Nanobody edits against a bacterial DUF523 domain-containing protein

The target was a DUF523 domain-containing protein from bacteria: MMVLISACLLGIRCRYDNKILKLEPSQKKIINNLIKHEVLIPVCPEQLGGLPTPRSPAKIIKNKVMNEQGIDVTQNFKNGAVQIVKLAKIFKIKTVYLKNSSPSCGKSGITTKNLRKLPVKIYHI

The starting nanobody, numbered sequentially along its chain, was: QVQLQESGGGLVQAGGSLRLSCAASGSTTGLLFMTWYRQAPGKQREWVATMDIDGDIYYASSVEGRFTLSRDNAKNTVYLQMNSLKPEDTAVYYCNLDLLNGDYWGQGTQVTVSS

Here is the predicted structure of the unmutated complex.
């Protein structure tokens, strides 16, 4: 089965700070099981939306995404989320694993909001 | 500056049909998604149907085969045709347009399906 996963969960350096995410033991168990049993498609919605690594950290404020330099990056986040939706369509994805606590991949994140408009199951880890 | 007005709700007997409309005033340039949601009393908002940027349409399993989403570009209006209505379809139905420049919601229209 093909599964989309946040690339930072696989140790890809795509985080805003260009650091490798340190995984908790429960995250490692889930990811190791996924690697063993599934075909993983790693994605970073922020990079797919045209943002570099590293980049200024961003927060969702009302209906906008603003970085710490005061730049509105909402369109980058929305474009990235649309690309994730397109990948889910191409590969007929039914399951997605996203990183917690992120303005793109978190429970309230822009990518999560877009994926909730499709018949897919979303796990935040 | 997009404003959305839902209409077409009402009281209908089980097995009946309703057509919901969501009329947009203003420019819909940059439209990413057109989505219908519904919310029954005491329940969380539930996704119903989506038309995406490519024009592909998706339905929740609970409504697939009974509901049809469509769009009239000339009238800037999205429709939800609801057939074979069931009491569990009773809810306030909300239209949502997600554009590059903003996320817009209607006020909702009540649908009540009696047995």
């Amino acid at each position: 089965m093909m599964v989309l996963i946040s690339a930072c969960l696989l140790g890809i350096r795509c985080r805003y700070d260009n650091k490798i995410l340190k995984l908790e033991p429960s995250q490692k168990k889930i990811i190791n099981n996924l690697i063993k049993h599934e075909v993983l498609i790693p994605v970073c919605p922020e990079q797919l939306g045209g943002l570099p690594t590293p980049r200024s950290p961003a927060k969702i404020i009302k209906n906008k995404v603003m970085n710490e330099q005061g730049i509105d990056v909402t369109q980058n986040f929305k474009n990235g989320a649309v690309q994730i939706v397109k990948l889910a369509k191409i590969f007929k994805i039914k399951t997605v694993y996203l990183k917690n606590s992120s303005p793109s991949c978190g429970k309230s994140g822009i990518t999560t909001k877009n994926l909730r408009k499709l018949p897919v199951k979303i796990y935040h880890i | 500056q997009v404003q959305l007005q839902e209409s077409g709700g009402g009281l209908v007997q089980a097995g009946g049909s309703l057509r919901l409309s969501c009329a947009a005033s203003g420019s819909t340039t940059g439209l990413l998604f057109m989505t219908w949601y519904r919310q029954a009393p005491g329940k969380q908002r539930e996704w119903v149907a989506t038309m995406d940027i490519d024009g592909d349409i998706y339905y929740a399993s609970s409504v697939e085969g009974r509901f049809t989403l469509s769009r009239d570009n000339a009238k800037n209006t999205v429709y939800l045709q609801m057939n074979s209505l069931k009491p569990e379809d009773t809810a306030v139905y909300y239209c949502n347009l997600d554009l590059l420049n903003g996320d817009y919601w209607g006020q909702g229209t009540q649908v009540t399906v009696s047995s």

Every structure and outcome here came from a prediction and its score, with nothing measured in an assay.

1. We began with I53F, in CDR2 of the nanobody, and it scored above the starting design. Ile53 had only grazed the target's Val82, whereas Phe53 lay against Val82, Val85 and Lys86 on a target helix. The binder's Tyr58 also picked up a contact with the target's Leu118. The broad ring probably covered nonpolar surface that isoleucine could not reach. This mutant became the working design.

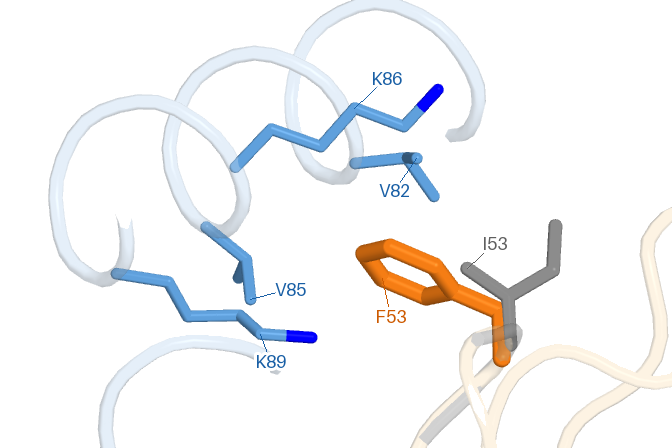
I53F near the target's Val82, Val85, Lys86 and Lys89, with the old side chain gray, the new one orange and target residues blue. Each close-up shows one of several predicted models, with close polar atoms joined by dashes; the text follows the consensus of the predictions, so the two can differ.

2. The next mutant combined G30N in CDR1 with I57L in CDR2, and it was superior to the working design by the score. Neither position had a steady contact with the target, before or after, so the contacts did not explain the gain. An effect on loop shape was possible, but neither edit could be credited alone. Both were carried forward.

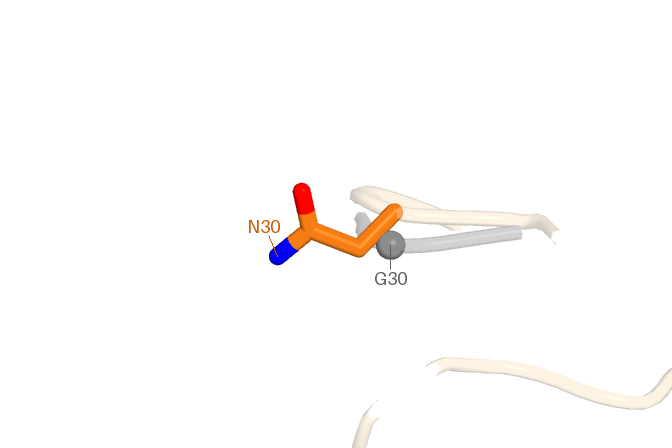
G30N, with no target residue close enough to be drawn.

3. L32W in CDR1, together with D103T in CDR3, was predicted to weaken binding greatly. Leu32 had rested against the target's Lys78 and Val82, and Trp32 kept only Val82. Asp103 had formed a salt bridge with the target's Lys113, while the neutral Thr103 merely brushed Lys78. The binder's Leu100 also lost its contact with the target's Gln75. A poorly fitting ring, the missing charge or both could have been responsible, and we kept neither edit.

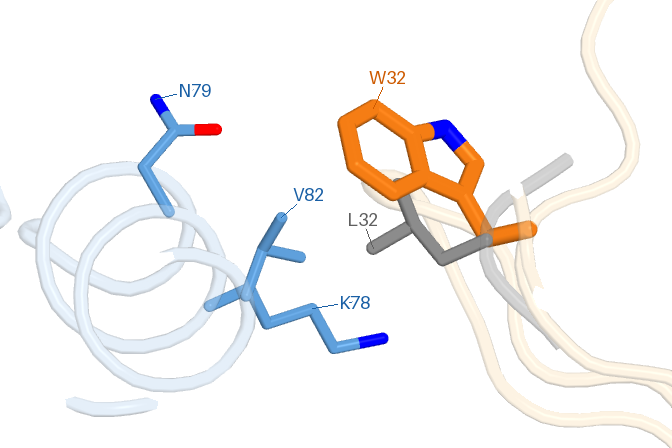
L32W beside the target's Lys78, Asn79 and Val82.

4. With T35D, in CDR1, the design scored below the working one. Thr35 had scarcely reached the target's Lys117, and Asp35 formed a salt bridge with it. That sounds attractive, but the binder's framework residue Trp47 lost its packing against Lys117, Leu118 and Pro119 of the target. The new charge pair apparently did not repay the loss of that broad contact, so Thr35 stayed.

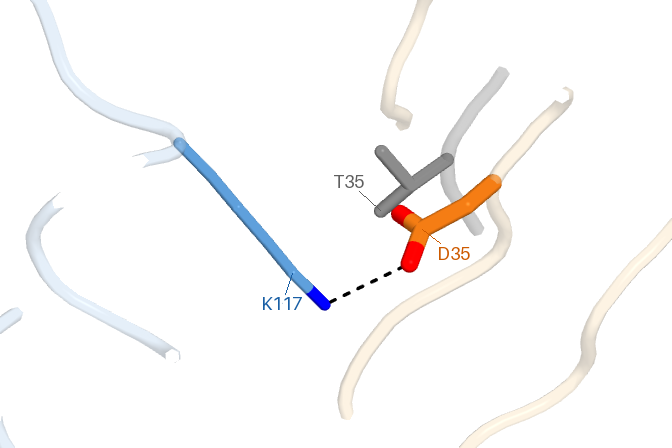
T35D beside the target's Lys117.

5. D54G, in CDR2, was expected to hurt badly. Asp54 had been one of three binder aspartates, along with Asp52 and Asp56, that paired with the target's Lys89. With glycine there, the complex could not be modelled with confidence, so there were no new contacts to read. Removing the charge, loosening the loop or both may have been the cause. The edit was dropped.

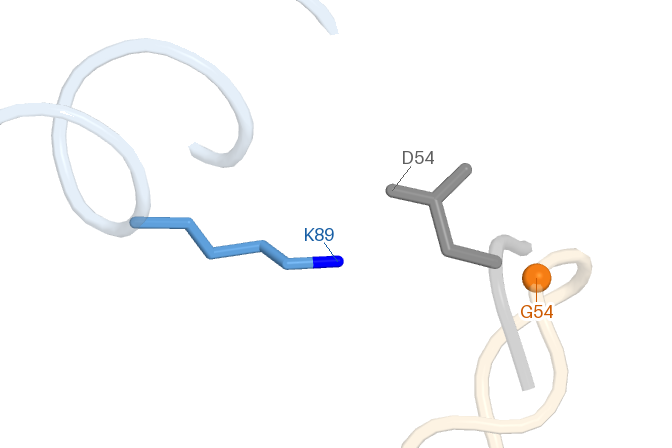
D54G near the target's Lys89, with the mutant laid onto the earlier design's pose.

6. Two positions away, D52E was far inferior by the score. Asp52 had made a salt bridge to the target's Lys89, and although glutamate kept the negative charge, the mutant had no reliable placement on the target. Glutamate is longer by just one methylene group. The likely lesson was that this position needed its acid at a particular distance from the backbone, and we retained aspartate.

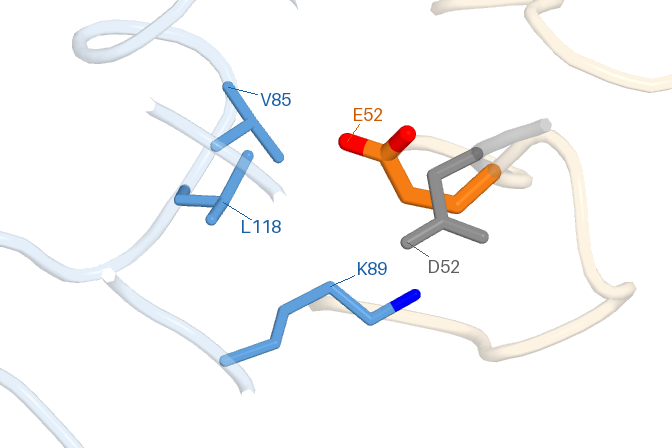
D52E near the target's Val85, Lys89 and Leu118, with the mutant laid onto the earlier design's pose.

7. G102V, in CDR3, scored far below the working design. Gly102 had only light contact with the target's Lys78, yet the valine mutant gave no trustworthy complex. So small a contact hardly explained so large a loss. Glycine can adopt backbone angles that a branched residue resists, and it takes up very little room, either of which may have mattered in this loop. Gly102 remained.

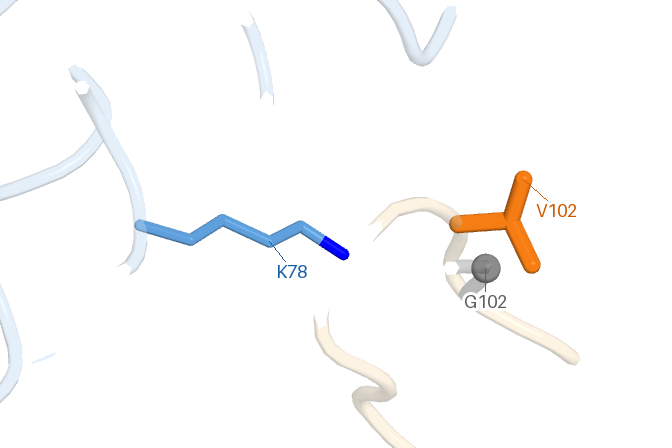
G102V near the target's Lys78, with the mutant laid onto the earlier design's pose.

8. Back in CDR1, L32V was predicted to weaken binding sharply. The shorter Val32 still touched the target's Val82 but no longer met Lys78, and the binder's Leu100 again came away from the target's Gln75. A new hydrogen bond from the binder's Asn96 to the target's Lys117 did not make up for this. The same two contacts had vanished in the mutant carrying Trp32, which suggested that leucine's particular size and shape helped seat the binder along this helix. We stayed with Leu32.

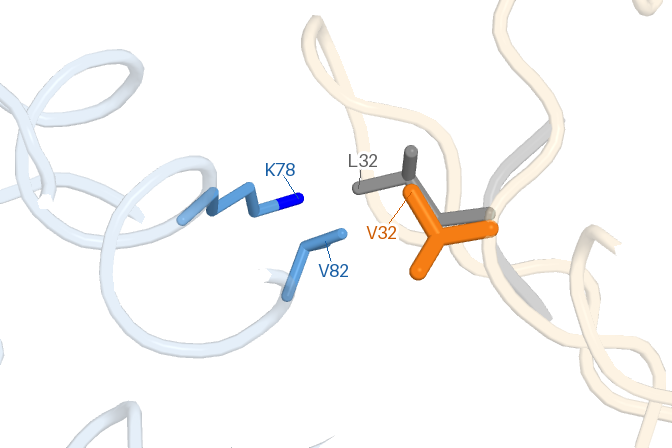
L32V beside the target's Lys78 and Val82.

9. The edit F53L was expected to hurt. Where Phe53 had covered the target's Val82, Val85 and Lys86, Leu53 made only glancing contact with Val82, and the binder's Tyr58 lost the target's Leu118. This essentially undid the contacts gained in the first mutant. Being hydrophobic was apparently not enough here without the reach and flat face of a ring, so Phe53 was kept.

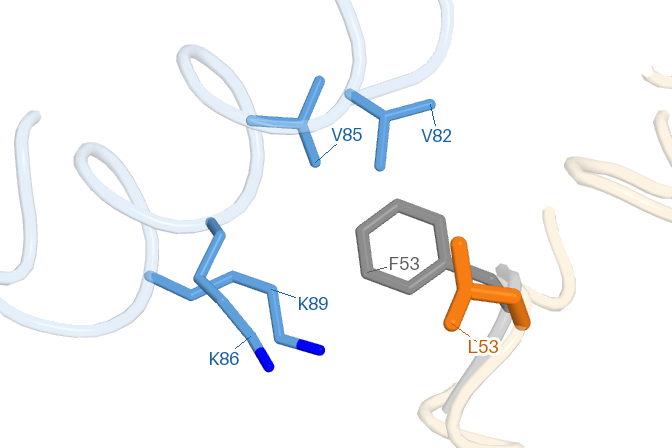
F53L near the target's Val82, Val85, Lys86 and Lys89.

10. F53I and L57I together restored two starting residues in CDR2, and the mutant was far inferior to the working design by the score. Ile53 held no steady contact with the target, giving up the packing on Val82, Val85 and Lys86. Position 57 had no steady contact as either residue. The visible loss was therefore at position 53, although this pair alone could not separate the two effects. Neither edit was adopted.

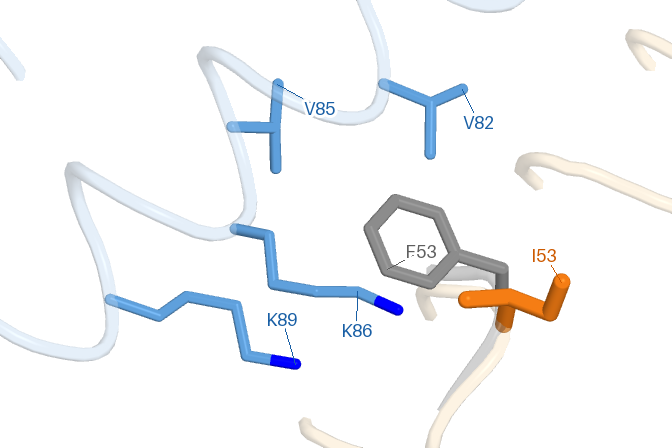
F53I near the target's Val82, Val85, Lys86 and Lys89.

11. Pairing F53I with Y58M gave a mutant that scored far below the working design. Phe53 had packed on the target's helix at Val82, Val85 and Lys86, and Tyr58 on its loop at Leu118 and Pro119. With both rings gone, the prediction did not settle on a dependable binding arrangement. Two nonpolar anchors had probably been weakened at once, though the share belonging to methionine was unknown. The working design stood.

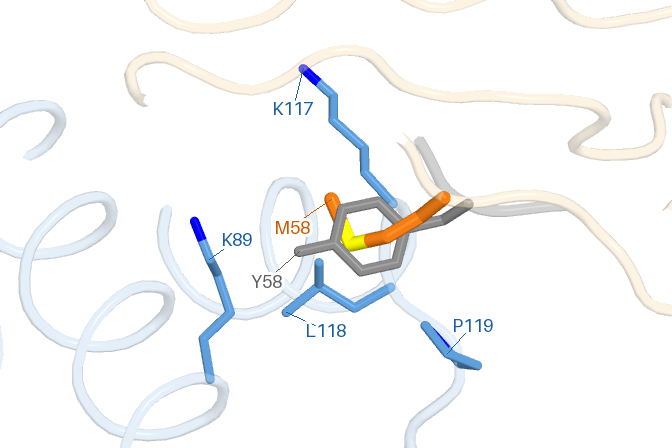
Y58M near the target's Lys89, Lys117, Leu118 and Pro119.

12. F53Y with Y58F, which exchanged the two aromatic residues, scored about level with the working design. Tyr53 made a hydrogen bond to the backbone of the target's Val82 and still packed on that residue, but it lost Val85 and Lys86. Phe58 kept the target's Leu118 and Pro119 and added Lys89. Either both edits were nearly neutral or their effects cancelled. Keeping a ring at each position was evidently tolerated, but the pair was not carried forward.

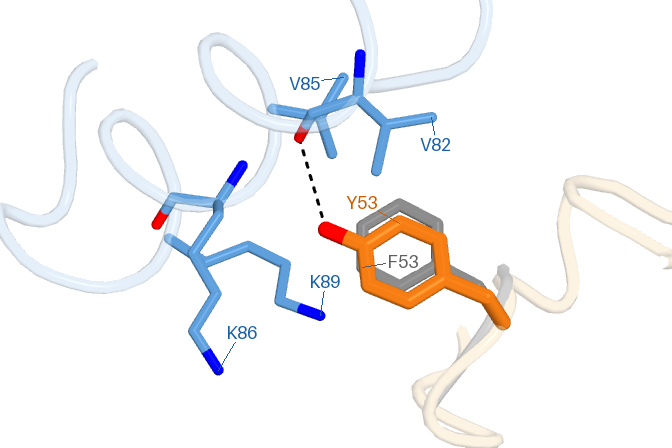
F53Y near the target's Val82, Val85, Lys86 and Lys89.

13. T50Q, in CDR2, was expected to hurt severely. Thr50 had packed against the target's Lys117 and formed a hydrogen bond to its backbone. For the glutamine mutant, no convincing complex emerged. Glutamine can make hydrogen bonds too, but its polar group sits farther out, and it plausibly could not fit the close spacing that suited threonine. We kept Thr50.

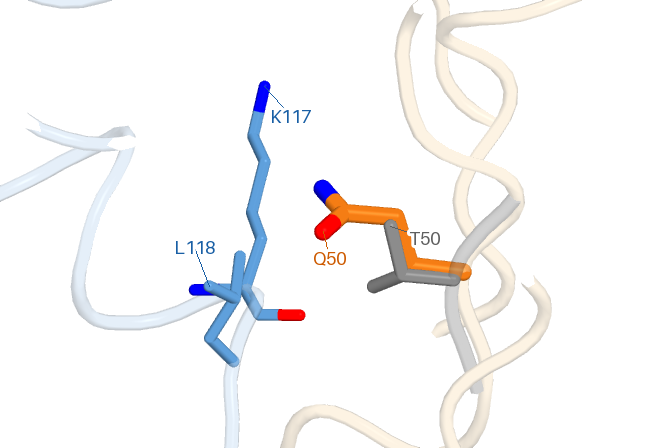
T50Q near the target's Lys117 and Leu118, with the mutant laid onto the earlier design's pose.

14. F53I on its own was predicted to weaken binding substantially. Once more, Ile53 had no lasting contact where Phe53 had met the target's Val82, Val85 and Lys86. This isolated an edit shared by mutants 10 and 11 and showed that it could produce a large loss without help. Their poor outcomes therefore said little about L57I or Y58M. Phe53 stayed in place.

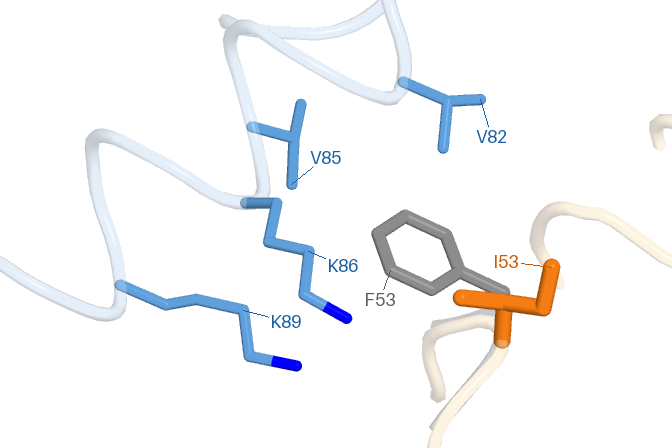
The single edit F53I near the target's Val82, Val85, Lys86 and Lys89.

15. In CDR1, T29S was expected neither to help nor to hurt appreciably. Neither threonine nor serine had a steady contact with the target. Removing a methyl group while keeping the hydroxyl was a mild change at such a position, consistent with the flat result. The working design kept Thr29.

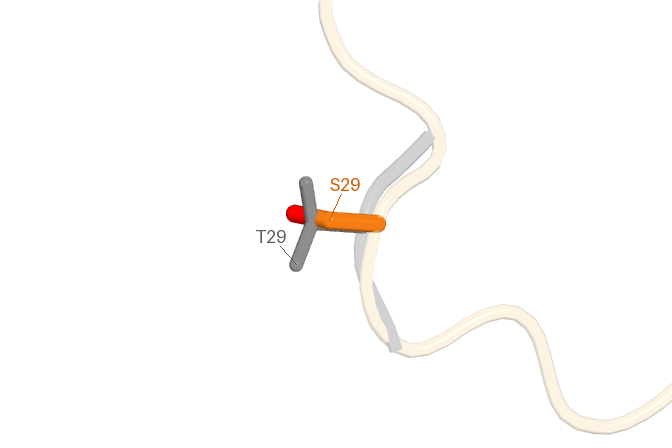
T29S, with no target residue near enough to be shown.

16. Y58W, in CDR2, was predicted to strengthen binding. Tyr58 had lain against the target's Leu118 and Pro119, and Trp58 held both while also packing on Lys89. The larger ring probably spanned the gap between that loop and the hydrocarbon part of the lysine side chain. Phe58 had touched the same three residues in mutant 12 with no net gain, so the extent of the covered surface may have mattered, although the second edit there clouded the comparison. Trp58 joined the working design.

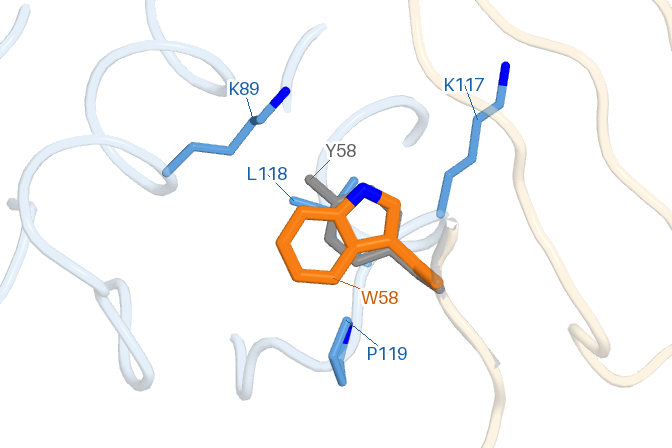
Y58W near the target's Lys89, Lys117, Leu118 and Pro119.

17. D54P scored far below the updated working design. It removed the acid that had paired with the target's Lys89, and the binder's position on the target became uncertain. Proline stiffens a backbone while glycine loosens it, yet both had fared very poorly here. The lost salt bridge was the simplest shared explanation, though either might also have disturbed the loop. Asp54 was retained.

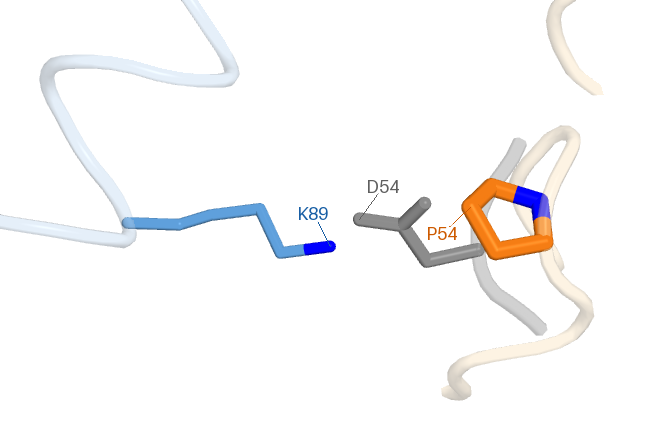
D54P near the target's Lys89, with the mutant laid onto the earlier design's pose.

18. T50Y proved far inferior to the working design by the score. It replaced the threonine that had packed on the target's Lys117 and hydrogen bonded to its backbone, and no complex was predicted with confidence. Tyrosine has a hydroxyl too, but carries it at the far end of a bulky ring. Taken with glutamine, this suggested that position 50 had room only for a compact side chain. The edit was discarded.

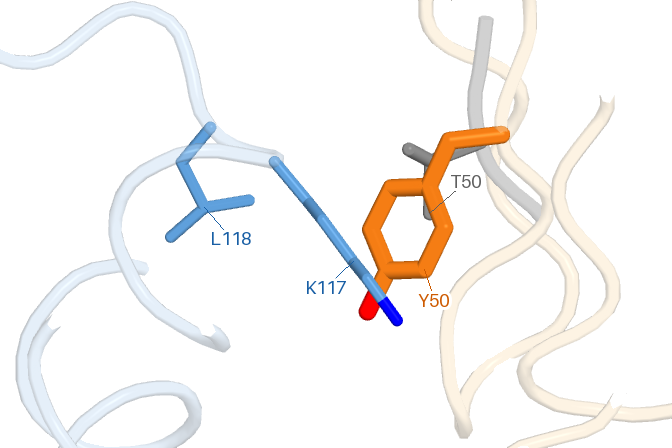
T50Y near the target's Lys117 and Leu118.

The best design overall was mutant 16, which carried G30N, I53F, I57L and Y58W. It scored far above the starting design, and its interface was predicted with confidence. Its sequence was: QVQLQESGGGLVQAGGSLRLSCAASGSTTNLLFMTWYRQAPGKQREWVATMDFDGDLWYASSVEGRFTLSRDNAKNTVYLQMNSLKPEDTAVYYCNLDLLNGDYWGQGTQVTVSS

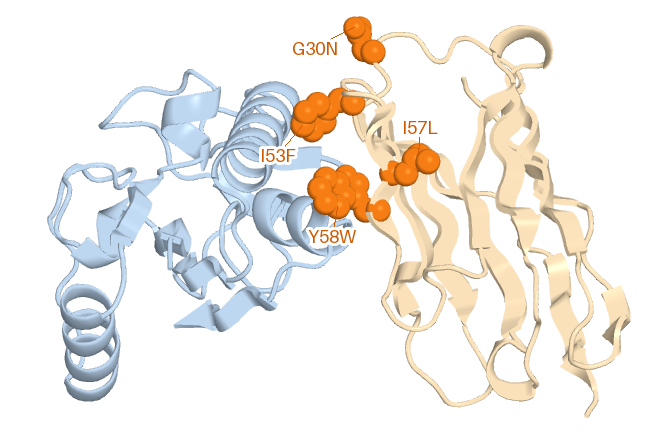
The whole final complex, with the target pale blue, the binder pale orange and the side chains that differ from the start shown as orange spheres.

So what did this target want from a binder? The predictions favored aromatic rings on two nonpolar patches: Phe53 over the target's Val82, Val85 and Lys86, and Trp58 across its Lys89, Leu118 and Pro119. They also favored acids facing its lysines, with the binder's Asp52, Asp54 and Asp56 around Lys89 and its Asp98 between Lys78 and Lys117, although Asp56 and Asp98 were never varied.

Elsewhere, the predictions favored a close fit. The compact Thr50 reached the backbone of the target's Lys117, Leu32 fitted against its Lys78 and Val82, and glycine was preferred to valine at binder position 102. The binder's Phe33, Trp47, Leu99 and Leu100 completed the modelled interface without being edited. The changes to avoid, by these predictions, were aliphatic residues at 53, longer side chains at 50, lengthening the acid at 52 or removing it at 54, shortening Leu32, and adding a salt bridge at 35 at the expense of Trp47's packing.